# A minibinder against a bacterial Asp23/Gls24 family envelope stress response protein

The starting design was this 69-residue minibinder: EIKREIKGGKFIVSITVDSDEETNRLLRNIYDLIEEAAKLVKGKDVSKLDFIIFDKKSGRPYYFYFEPN

Its target was the envelope stress response protein: MNDTIAGNLHVANDVLADMVGNAALECYGVVGMAAPNAADGIAKILPASRLRRGVVVTTTEVGVHVELYVVIEYGTNINTVSQNLVDQVTFALSEYARVPLDGVEVHVQGVKVRK

The predicted pose of the binder on its target:
């Protein structure tokens, strides 16, 4: 859209988490989101209603810091998928909420074969 | 499915949608919603634009607000 209206937009962190989670699911190689506390390497893909549990949003002095917990498709390059995720999340936050981004961390919780 | 009211110096816009797809579409266009609301309250004593999106499928509310300069 346009950037003509001046003011301050305030988006609840759980809304930001859902926005980021949905954007992450659009990335090639991402099978789904997973909870950060699935520590045993057994990652359960989160249903659509719980996507924000795979995204941790923290407000810092610089801006917003985002941690993504994802399951990726077997056979994709983890580094490439991770960089695409960083790029996509950065774009979504800039475009949708226009908030400063402190950083994006990508945590690959598992790998899954998709037919 | 859109409800609008002015209350206590706020313009409150409540939008109810049936699917995650429609919720995502609205969230991708937040500034369009803000600009439409700002035009409707131009010249009125409103200092804050409150937005609530209710996704009936998930049962989740999505809240954001905008304070014009």
């Amino acid at each position: 859209m346009n950037d003509t209206i001046a003011g301050n937009l305030h988006v609840a962190n759980d809304v930001l988490a859902d926005m980021v989670g949905n954007a992450a699911l659009e990335c090639y190689g991402v099978v789904g989101m997973a909870a950060p506390n699935a520590a045993d390497g057994i990652a359960k893909i989160l249903p659509a209603s719980r996507l924000r549990r795979g995204v941790v949003v923290t407000t810092t002095e610089v801006g917003v810091h985002v941690e993504l917990y994802v399951v990726i498709e077997y056979g994709t390059n983890i580094n490439t998928v991770s960089q695409n995720l960083v790029d996509q999340v950065t774009f979504a936050l800039s475009e949708y909420a226009r908030v400063p981004l402190d950083g994006v961390e990508v945590h690959v919780q598992g790998v899954k074969v998709r037919k | 499915e859109i409800k609008r009211e002015i209350k206590g110096g706020k313009f409150i816009v409540s939008i109810t949608v049936d699917s995650d797809e429609e919720t995502n579409r609205l969230l991708r266009n937040i500034y369009d919603l803000i600009e439409e609301a700002a035009k409707l309250v131009k010249g009125k004593d409103v200092s804050k634009l409150d937005f609530i999106i209710f996704d009936k499928k998930s049962g989740r509310p999505y809240y954001f607000y905008f304070e014009p300069n």

The binder's fourth strand paired with the target strand carrying Asn8 and His10, while binder Phe64 and Phe66 lay against target Leu9. The binder's first helix covered target Leu9, Val15 and Met19 through Leu27, Ile30 and Tyr31. All structures and outcomes here were computed, not measured.

Each step mutated the parent sequence, meaning the best design so far. Residues belong to the binder unless marked as the target's.

## The strand pairing and the helix beside it

Applied to the starting design, Ile30Val+Glu67Pro was predicted to disfavor binding strongly. Ile30 had touched target Leu9 and Met19, and Glu67 had shared a backbone hydrogen bond with target Asn8. The variant could not be placed reliably. Proline lacks an amide hydrogen and may have disrupted the pairing, although the shorter valine could also have contributed.

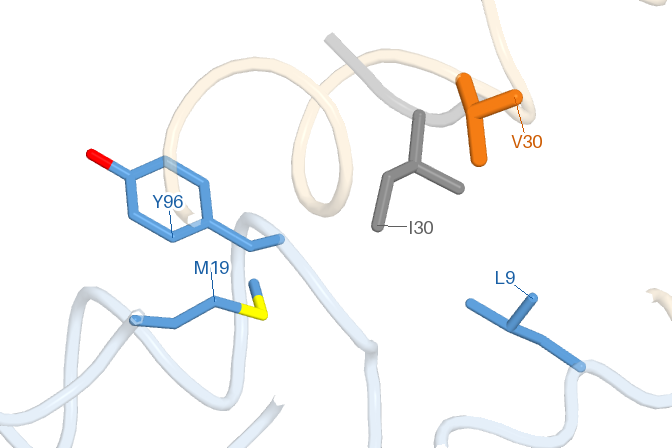
Ile30Val overlaid on the earlier pose, with the old side chain gray, the new one orange, and target Leu9, Met19 and Tyr96 blue. Here and below, any dashes link polar atoms that lie close in one sampled model; the text goes by what most predictions agree on, which may be fewer bonds.

The computed effect of Glu35Trp+Arg60Tyr+Tyr65Gln on binding was highly detrimental. Glu35 had rested on target Ile5, Arg60 had hydrogen-bonded to the backbone of target Ser49, and Tyr65 had lain against target His10. No dependable complex emerged, so the loss could not be traced to one site.

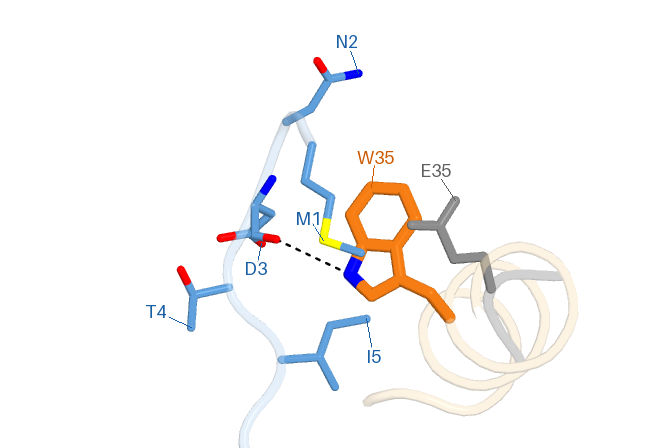
Glu35Trp beside target Met1 through Ile5.

The Tyr63Phe variant was scored as inconsequential for predicted binding and was not kept. Tyr63 had only grazed target Val11, Ala12 and Val15, whereas Phe63 made a backbone hydrogen bond with target Ala12. The ring's hydroxyl apparently mattered little.

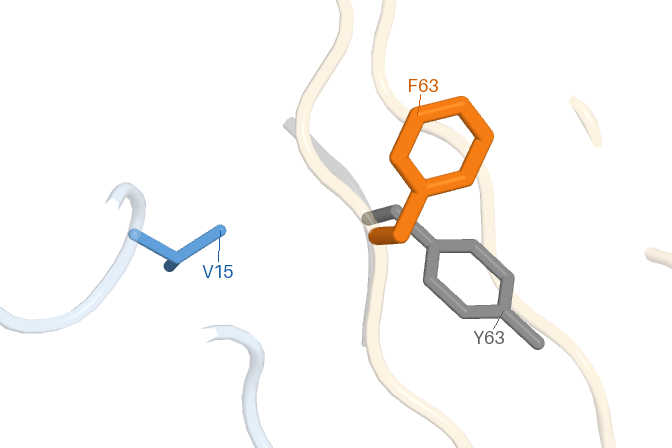
Tyr63Phe beside target Val15.

Computationally, the binder carrying Tyr31Arg+Gly59Lys bound less favorably than the parent sequence. Tyr31 had packed against target Leu9 and Arg98, while Gly59 had no lasting contact. Arginine would bring like charge toward target Arg98, a plausible cost, but the variant's position was uncertain.

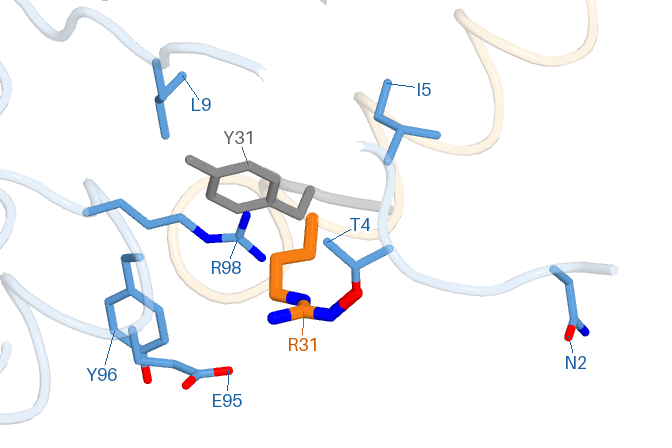
Tyr31Arg among target Ile5, Leu9, Tyr96 and Arg98.

Under Tyr31Ser+Tyr62Phe+Phe66Tyr, predicted affinity fell sharply, and no convincing pose remained. The mutations removed the ring beside target Leu9 and Arg98, deleted the hydroxyl suited to bonding with target Asp18, and added one where Phe66 had lain along target Ile5 through Leu9. Any of these could have hurt.

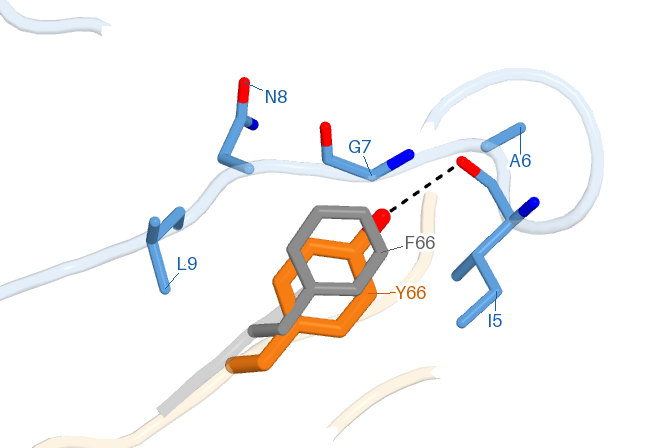
Phe66Tyr along target Ile5 through Leu9.

## The helical face and the binder's tail

Applied to the parent sequence, Asn24Met favored modelled binding and was carried forward. Asn24 had scarcely reached target Asn22, but methionine packed against both Asp18 and Asn22 of the target helix. Its longer, flexible side chain probably filled space that asparagine left open. Arg60 also gained a salt bridge with target Asp18.

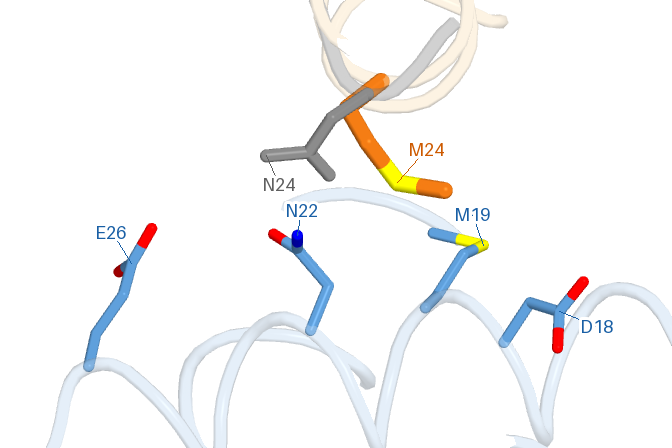
Asn24Met facing target Asp18, Met19, Asn22 and Glu26.

The predicted effect of Asn69Gln on binding was neutral, and the parent sequence stood. Both residues touched target Ala6 and bonded to it backbone to backbone, which likely made side-chain length unimportant.

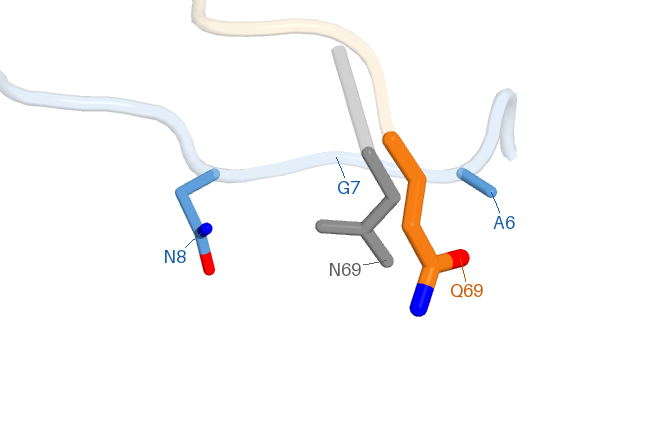
Asn69Gln near target Ala6, Gly7 and Asn8.

The Leu27Tyr+Arg28Val variant was judged severely detrimental to predicted binding. Leu27 had sat on target Val15 and Met19, while Arg28 had touched target Tyr96 and formed a salt bridge with target Glu26. Tyrosine may have crowded the hydrophobic patch, and valine could not pair with a charge, though no reliable structure showed which mattered.

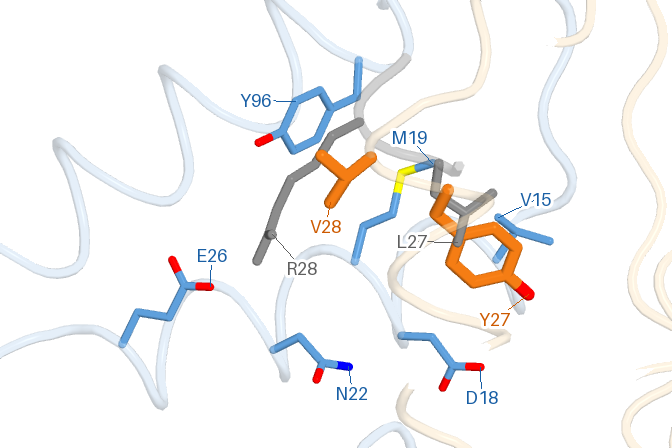
Leu27Tyr+Arg28Val facing target Val15, Met19, Glu26 and Tyr96.

Computationally, the binder carrying Ile30Lys+Tyr65Leu+Phe66Glu bound far less favorably than the parent sequence and had no clear placement. Ile30 and Phe66 had both covered target Leu9, so charges there probably carried a burial penalty. Tyr65Leu also removed the ring next to target His10.

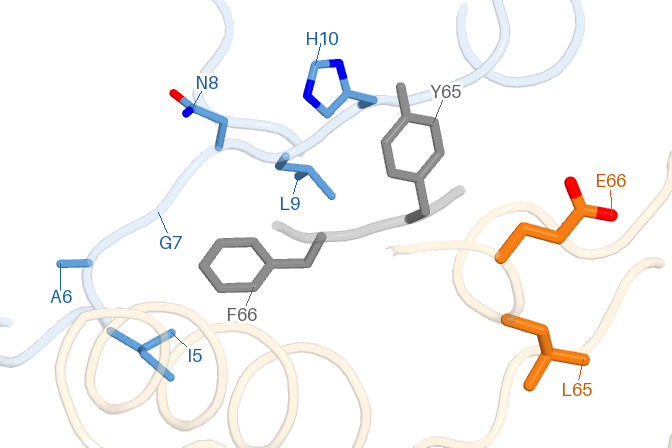
Tyr65Leu+Phe66Glu overlaid on the earlier pose, along target Ile5 through His10.

Under Arg28Lys+Tyr31Phe+Arg60Leu, predicted affinity rose, and all three mutations were kept. Lys28 preserved the contacts with target Glu26 and Tyr96 and added a hydrogen bond to target Asn22. Phe31 still met target Leu9 and Arg98. Leu60 gave up the bonds to target Asp18 and Ser49 but removed a positive charge near target Arg52, while Asp20 and Ser58 settled against target Ser49. Reduced repulsion may have helped, but no mutation was tested alone.

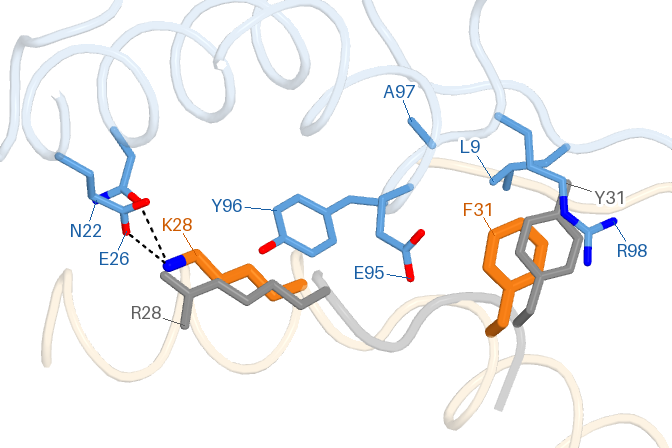
Arg28Lys+Tyr31Phe among target Leu9, Asn22, Glu26, Tyr96 and Arg98.

Applied to the parent sequence, Ala38Leu+Glu67Leu+Asn69Gln favored computed binding and was adopted. Leu67 kept the backbone bond to target Asn8 and added packing against target His10. Gln69 still touched target Ala6 but lost its backbone bond. Leu38, like alanine, only brushed target Ile5, although Phe31 now packed there. The extra packing may explain the combined gain.

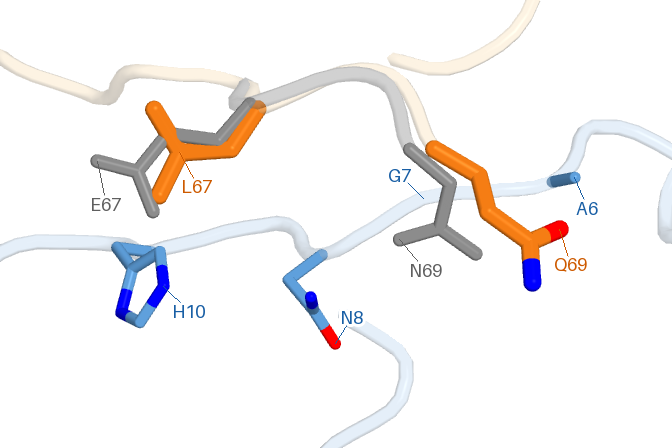
Glu67Leu+Asn69Gln beside target Ala6, Gly7, Asn8 and His10.

## The aromatic contacts and the rim

The modelled effect of Ile2Val+Tyr62Asp on binding was strongly detrimental, leaving no trustworthy pose. Ile2 had made no steady contact, whereas Tyr62 had lain on target Val15 and hydrogen-bonded to target Asp18. Replacing that ring with a negative charge near another was the likelier cause.

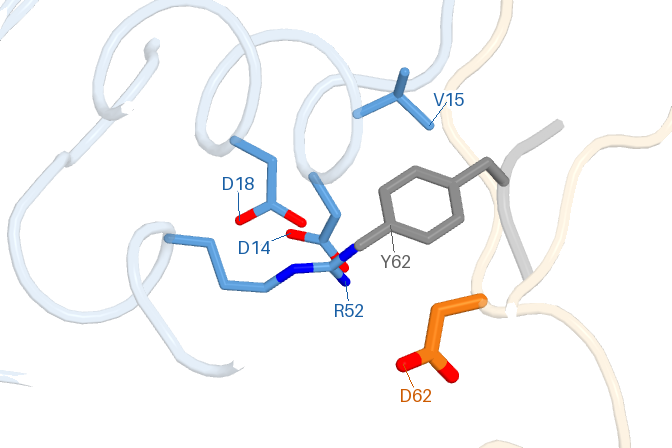
Tyr62Asp overlaid on the earlier pose, near target Asp14, Val15, Asp18 and Arg52.

For the Leu38Ala+Pro68Leu variant, the computed verdict was detrimental. Ala38 lost the faint contact with target Ile5, and Leu68 only skimmed target Ile5 through Gly7. Phe66 gained packing against target Ala6, but Phe31 left target Ile5. Poorer coverage of that isoleucine, or the loss of proline's rigidity, may have been responsible.

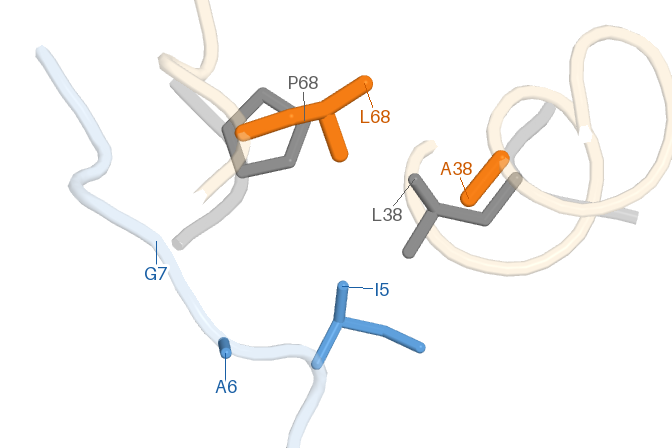
Leu38Ala+Pro68Leu near target Ile5, Ala6 and Gly7.

Computationally, the binder carrying Ile30Leu+Phe31Ala+Phe66Met bound much less favorably than the parent sequence and could not be positioned with confidence. All three original residues had contacted target Leu9. The replacements were also nonpolar, suggesting that size and shape mattered in this cluster.

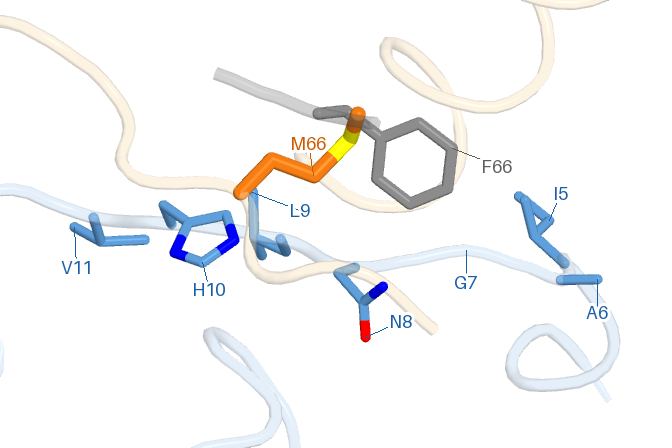
Phe66Met overlaid on the earlier pose, along target Ile5 through Val11.

Under Phe31Tyr+Tyr62Asp, expected affinity dropped steeply, and the binding mode was unresolved. Phe31 had touched target Ile5, Leu9 and Arg98, but earlier designs had accommodated tyrosine there. Suspicion therefore fell again on placing Asp62 beside target Val15 and Asp18.

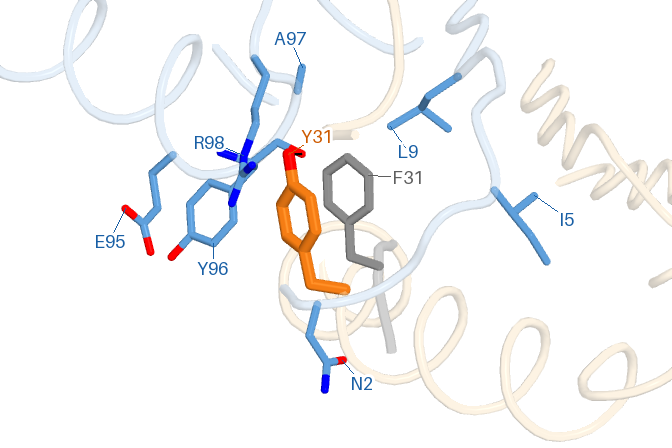
Phe31Tyr among target Ile5, Leu9, Tyr96 and Arg98.

Applied to the parent sequence, Phe31Trp+Leu60Ile disfavored predicted binding. Trp31 retained the phenylalanine's contacts and added a hydrogen bond to the backbone of target Tyr96, while Ile60 stayed as peripheral as leucine. Asp20 and Ser58, however, came away from target Ser49, which may have outweighed the new bond.

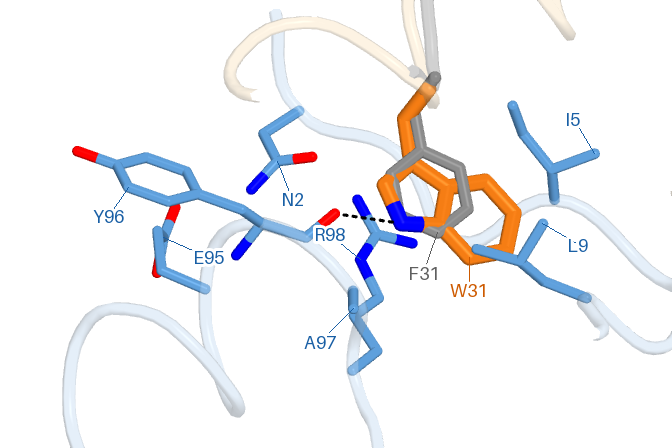
Phe31Trp among target Ile5, Leu9, Tyr96 and Arg98.

The computed effect of Asp55Asn+Leu67Glu on binding was favorable, and both mutations were kept. Position 55 had no steady target contact before or after. Glu67 held the backbone bond to target Asn8 but lost leucine's packing against target His10. Elsewhere, Met24 reached target Met19 and Ser58 left target Ser49. These contacts did not clearly explain the gain.

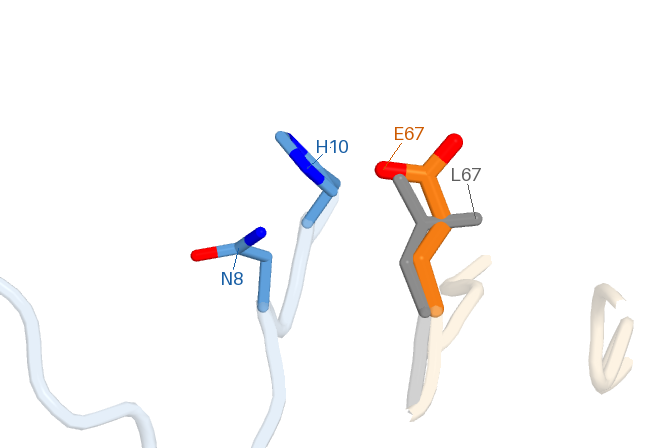
Leu67Glu beside target Asn8 and His10.

## The whole interface

That step gave the best design overall: EIKREIKGGKFIVSITVDSDEETMRLLKNIFDLIEEALKLVKGKDVSKLDFIIFNKKSGLPYYFYFEPQ

It carried Asn24Met+Arg28Lys+Tyr31Phe+Ala38Leu+Asp55Asn+Arg60Leu+Asn69Gln, had a confidently modelled interface, and was predicted to bind far better than the start.

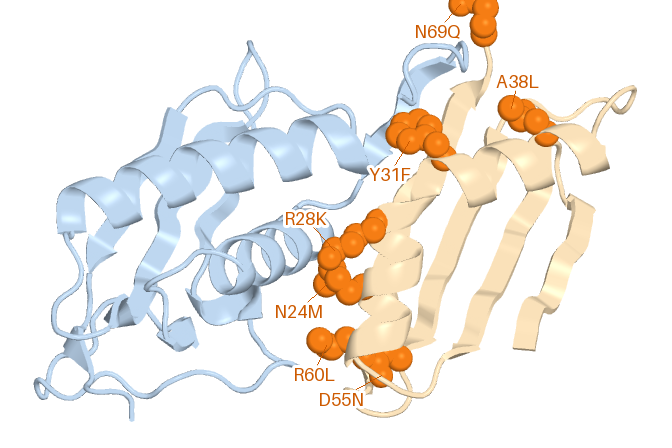
The final complex, with the target pale blue, the binder pale orange and side chains that differ from the start as orange spheres.

The predictions favored a binder that paired its backbone with the target's strand through positions 63, 65 and 67, and enclosed target Leu9 with Ile30, Phe31, Phe64 and Phe66. Along the target helix they favored methionine at 24, the only gain isolated by a single mutation. The best design also had leucine at 27, a positive side chain at 28 facing target Glu26, tyrosine at 62 facing target Asp18, and uncharged leucine at 60 near target Arg52. Position 67 accepted glutamate or leucine.

The predictions argued against proline at 67, aspartate at 62, charged or small residues around target Leu9, and a bulky ring at 27 together with loss of charge at 28. Each of these warnings came from combined mutations, so individual blame remained an inference.